# Swapping side chains on a minibinder for a Streptomyces protein

The target is a putative peptidoglycan binding protein from Streptomyces: MSAVDVRRVSVALSAAALMAGSLLGATAAQAKPGVANIGTGSGNKAGIKCVQRAFNAYAGTRLAVDGVYGKNTKDAVVNFQRFWHLPVDGTVGPNTGGTIEFMVARNNGGKDVWRTNGCWAVVPTKK

The starting design is a 66-residue minibinder: DLVTKEEVEALNKKFEEGFKKLMRRANGEPDPDGGPYTDEELEEITRELNALFKELEELERRYAAQ

The binder lays two helices against a mostly helical site. Binder F15, F19, L22, M23, L49 and F53 cover a hydrophobic patch around target F83 and W84. On one side, binder N12, E16 and E60 meet target R106; on the other, binder A26 and N27 hydrogen-bond to target N79.

All structures and binding effects here are model predictions, and experiments might show something different. Each variant is made from the best design so far, called the template, and every swap is in the binder.

## 1. N12E

N12, in helix 1, hydrogen-bonds to both the backbone and side chain of target R106. With glutamate here, predicted affinity decreases sharply.

E12 forms a salt bridge with that arginine, but the backbone bond disappears and the binder shifts. Glutamate lacks asparagine's hydrogen-bond donor, and placing its charge a turn from binder E16 may add to the cost.

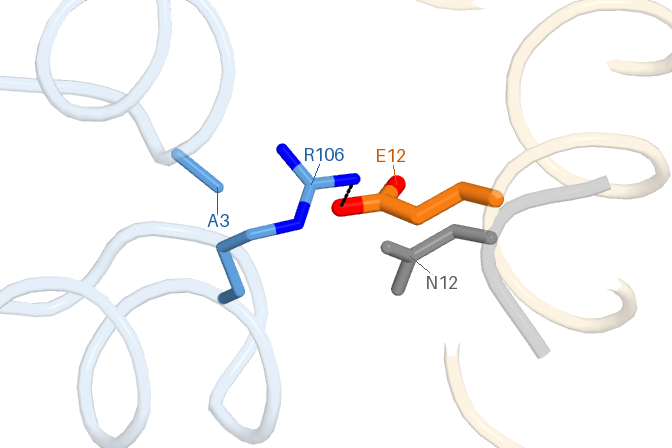
N12E near target A3 and R106, with the old side chain in gray, the new one in orange and target residues in blue. Throughout, dashed lines are the polar contacts of just the one model drawn; a bond that most other predictions lack is treated as absent in the text.

## 2. E16N

E16, also in helix 1, makes a salt bridge with target R106 and a hydrogen bond with target N107. The asparagine variant is predicted to bind more tightly and becomes the template.

N16 keeps the link to target N107 and hydrogen-bonds to the backbone of target R106, while a shift brings binder F15 against that arginine. A short amide able to engage the backbone seems to suit this spot better than a charge.

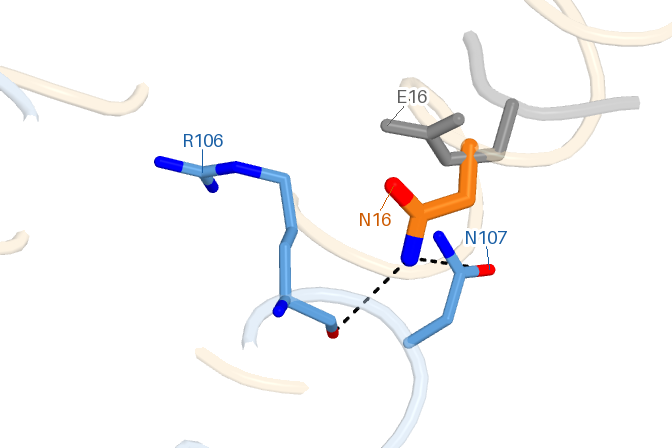
E16N beside target R106 and N107.

## 3. L56Q

In helix 2, L56 only grazes target R106. The modelled interface deteriorates badly when it becomes glutamine.

Q56 gains a hydrogen bond to the arginine, but the binder moves, E60 loses its salt bridge, and binder F53 leaves target F102. The new bond probably cannot repay what it displaces.

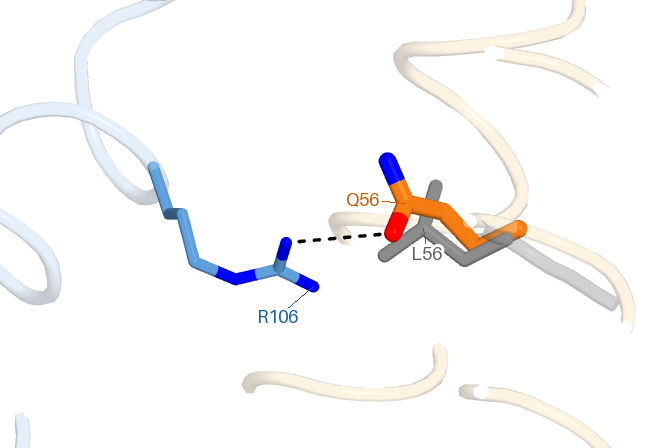
L56Q and target R106, with the old binder overlaid on the new pose.

## 4. E29K, R47K and F53L

E29, in the loop, rests against target R62. In helix 2, R47 has no lasting target contact, while F53 lies against target W84 and F102. Together, the swaps are predicted to impair binding.

K29 loses target R62, possibly through charge repulsion. L53 keeps target W84 but trades target F102 for L13, and binder A26 no longer nestles against target N79. No single swap can be assigned the blame.

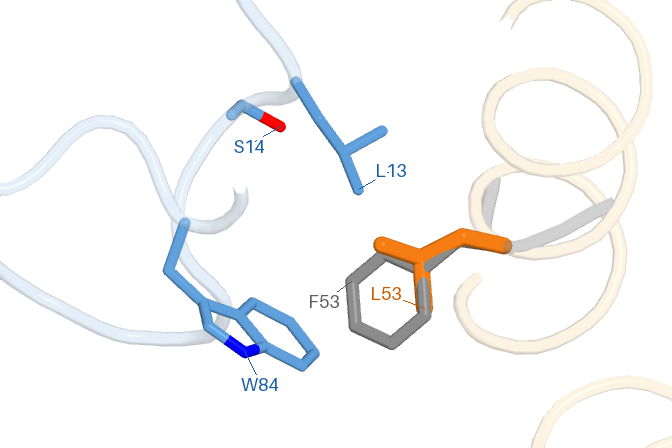
F53L near target L13, S14 and W84, with the old binder overlaid on the new pose.

## 5. L49D

L49 presses on target F83 from helix 2. Aspartate brings a large decrease in predicted affinity.

No reliable bound arrangement emerges, so there are no new contacts to read. A likely cause is the cost of stripping water from a carboxylate to bury it beside an aromatic ring.

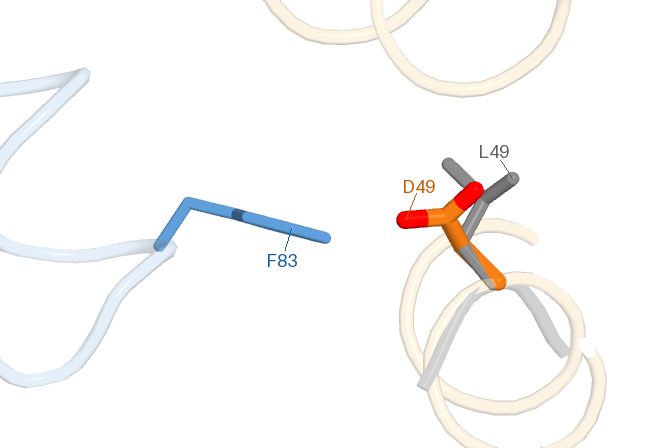
L49D beside target F83, with the variant placed on the earlier design's pose.

## 6. N27F

At the end of helix 1, N27 touches target T61 and A76 and hydrogen-bonds to target N79. The phenylalanine variant is predicted to bind far more weakly.

The ring reaches target T61, D75 and A76 but cannot make the hydrogen bond. Its bulk may also push the binder out of register, since binder L49 loses target F83 and binder F15 loses target R106.

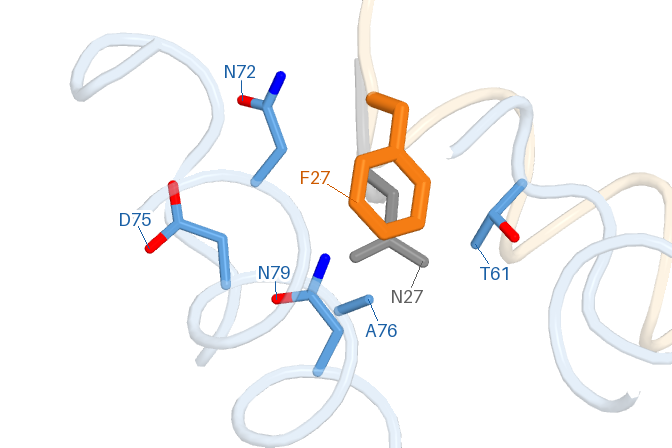
N27F among target T61, D75, A76 and N79, with the old binder overlaid on the new pose.

## 7. N12D, K20I and E60A

N12 hydrogen-bonds to target R106, and E60 pairs with the same arginine's charge. K20, in helix 1, bonds to the backbone of target A57 and touches target Y58 and G60. With all three swapped, the modelled interface deteriorates.

D12 takes over the salt bridge, I20 retains only target Y58, and A60 touches target L13. Binder positions 12, 16 and 20 all lose their hydrogen bonds to the target backbone, a plausible shared cost, though the swaps cannot be judged separately.

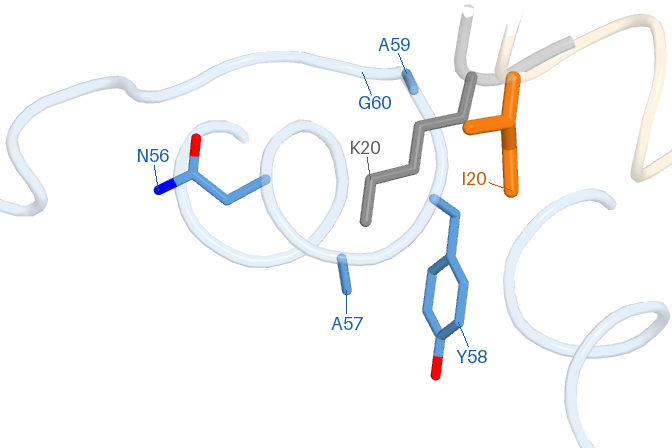
K20I with target A57, Y58, A59 and G60.

## 8. N12E, E17D and N50K

N12 holds target R106 through hydrogen bonds, E17 in helix 1 has no stable target partner, and N50 in helix 2 just brushes target F83. Predicted affinity is essentially unchanged, and the template stays.

E12 again forms a salt bridge, D17 stays clear of the target, and K50 lies on target F83 and hydrogen-bonds to target H85. N12E was very costly in variant 1, so context matters: the accompanying swaps may compensate, or glutamate may be easier to accommodate now that binder position 16 is neutral.

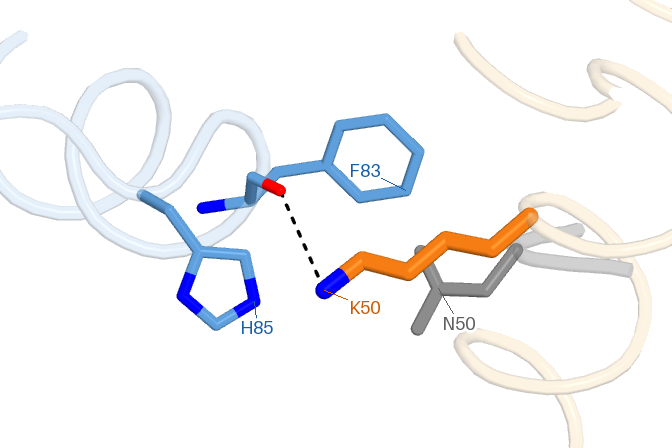
N50K beside target F83 and H85.

## 9. L22Q, A26N and F53L

In helix 1, L22 touches target F83, and A26 sits against target N79, bonding to it through the binder backbone. F53 contacts target W84 and F102. The variant is predicted to bind about as well as the template and is not carried forward.

Q22 still touches target F83, N26 hardly reaches target N79, and L53 settles against target L18, W84 and R106. Leucine appears tolerable at position 53 in this combination, perhaps because the shifted pose offers it other partners.

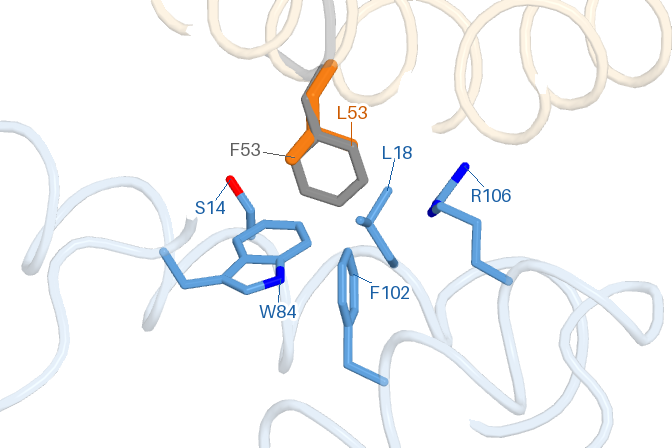
F53L near target L18, W84, F102 and R106, with the old binder overlaid on the new pose.

## 10. N16S, E29K and F53L

N16 hydrogen-bonds to target N107 and the backbone of target R106, E29 touches target R62, and F53 meets target W84 and F102. This combination is predicted to impair binding severely.

S16 scarcely reaches its former partners, K29 makes no lasting contact, and L53 moves to target A12 and L13. Losing polar and aromatic anchors together could explain the size of the drop.

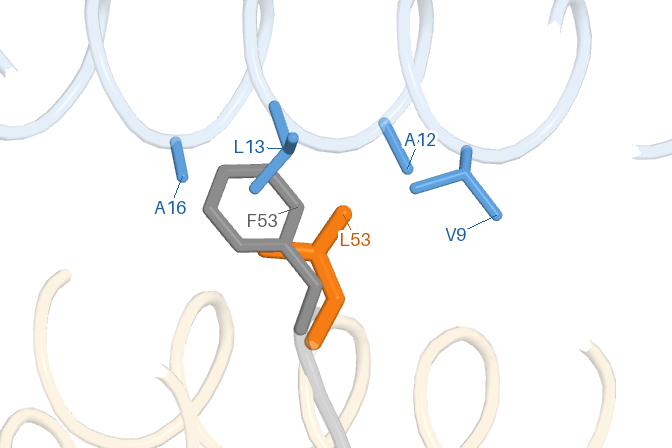
F53L near target V9, A12, L13 and A16, with the old binder overlaid on the new pose.

## 11. E7D, I45Q and N50K

Neither E7 in helix 1 nor I45 in helix 2 consistently touches the target, and N50 only skims target F83. Predicted affinity increases, and all three swaps join the template.

D7 and Q45 remain off the interface, while K50 rests on target F83 in an adjusted pose. Lysine's long hydrocarbon stem can cover a ring better than asparagine can. That is a plausible explanation, but N50K is not tested alone, so the credit belongs to the group.

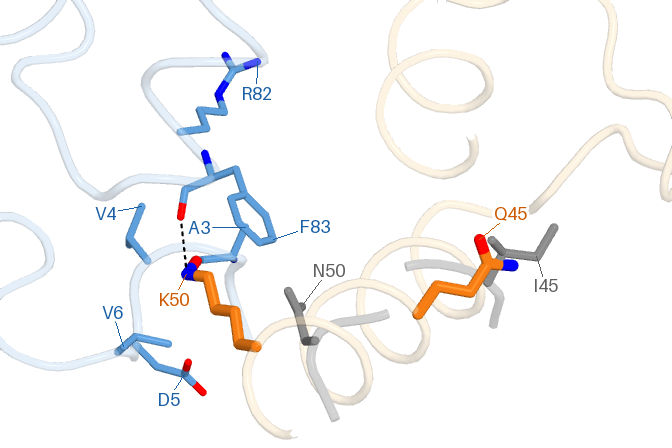
N50K and I45Q with nearby target residues, including V6, R82 and F83.

## 12. G35N

G35 lies in the loop between the helices, with no regular target contact. With asparagine there, the modelled interface improves, and this variant becomes the template.

N35 does not engage the target either. Elsewhere, binder F53 gains target R106 and binder E29 loses target R62. The contacts do not clearly explain the gain, though replacing a flexible glycine might steady the loop.

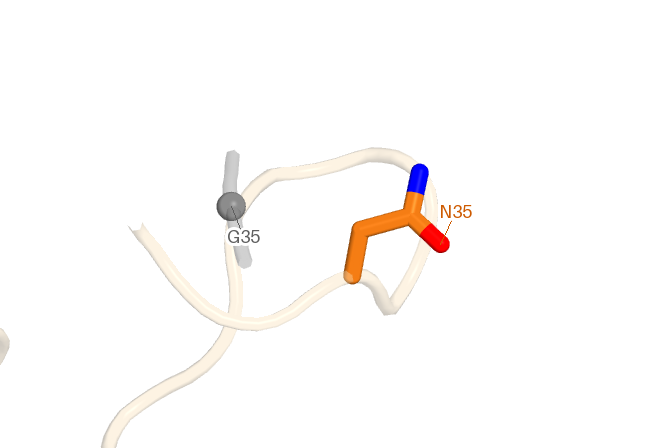
G35N with the old binder overlaid on the new pose and no target residue close enough to draw.

## 13. F53I

F53 now fits against target W84, F102 and R106. Swapped to isoleucine, the binder is predicted to bind more weakly.

I53 keeps only target W84. This single swap suggests that a compact side chain, branched near the backbone, cannot span the surface that the ring covers.

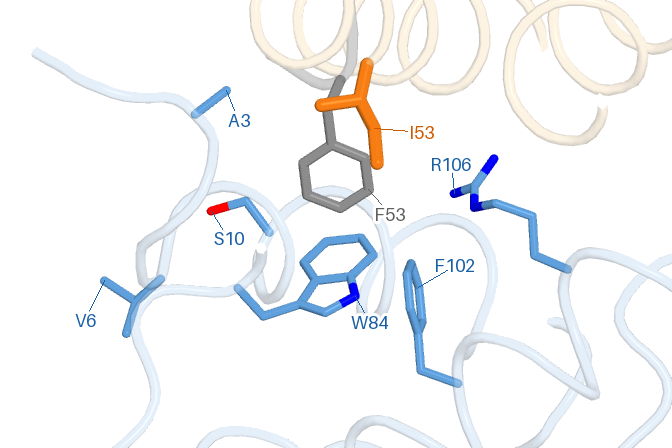
F53I with nearby target residues, including W84, F102 and R106.

## 14. T46Y

T46, in helix 2, touches target F83. Tyrosine leaves predicted affinity about where it was, so the template keeps threonine.

Y46 meets the same residue, and a shift brings binder K20 against target G60. The larger side chain apparently fits but finds no new partner.

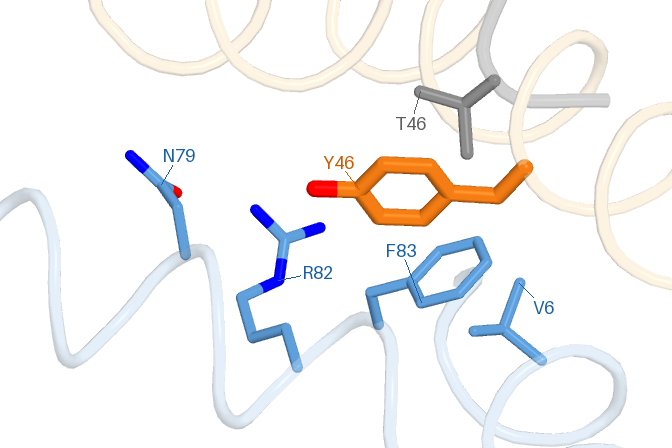
T46Y near target V6, N79, R82 and F83.

## 15. F15D

From helix 1, F15 leans on target F83 and W84. The modelled interface deteriorates drastically with aspartate.

The variant has no dependable docked position. As with L49D, the likely problem is replacing a hydrophobic contact with a charge on the aromatic patch.

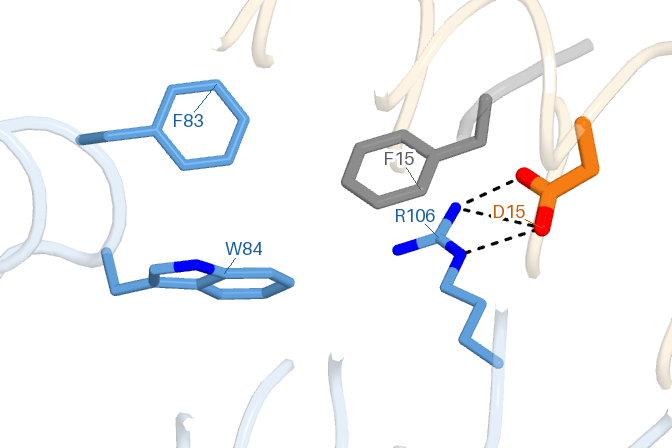
F15D near target F83, W84 and R106.

## 16. R24K

R24, late in helix 1, lies against target G60. Lysine makes no appreciable difference to predicted binding, and the template is retained.

K24 keeps that contact, with some rearrangement elsewhere. Either long, positively charged side chain seems adequate at this edge.

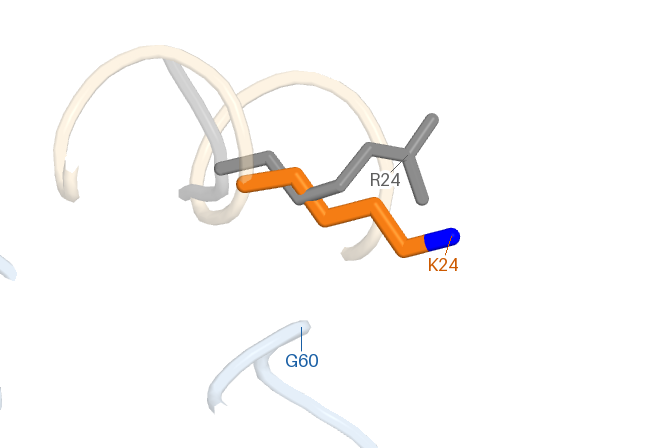
R24K beside target G60.

## The resulting design

Variant 12 is the best overall. It carries E7D, E16N, G35N, I45Q and N50K, and is predicted to bind much more tightly than the starting design.

Its sequence is: DLVTKEDVEALNKKFNEGFKKLMRRANGEPDPDGNPYTDEELEEQTRELKALFKELEELERRYAAQ

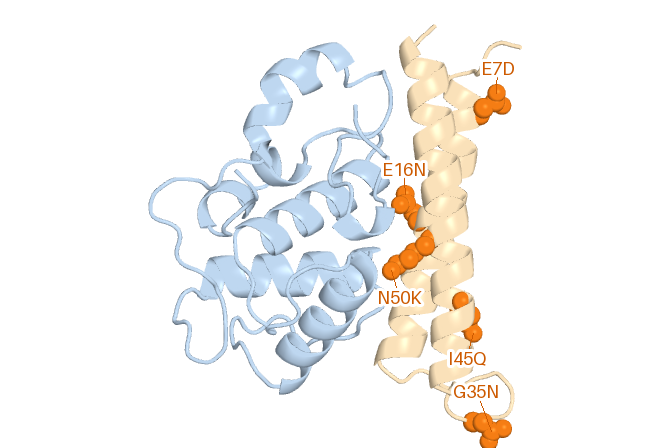
The final complex, with the target in pale blue, the binder in pale orange and side chains that differ from the start as orange spheres.

## What this target wants

The predictions favor a hydrophobic face over target F83 and W84, built from binder F15, F19, M23, L49 and F53. Aspartate at 15 or 49 is strongly disfavored, while the case for F19 and M23 rests on contacts alone. Phenylalanine is the safest choice at 53, where isoleucine falls short and leucine breaks even in only one combination. Binder positions 22, 24 and 46 appear more forgiving, and lysine at 50 is promising, though never isolated.

Around that core, the predictions favor short amides: binder N12 and N16 to reach the backbone of target R106, and binder N27 for target N79. They also favor keeping binder E60 paired with target R106, with leucine at binder position 56. The swaps to avoid are those that put an acid on the aromatic patch, or that gain a new contact at the expense of these polar anchors.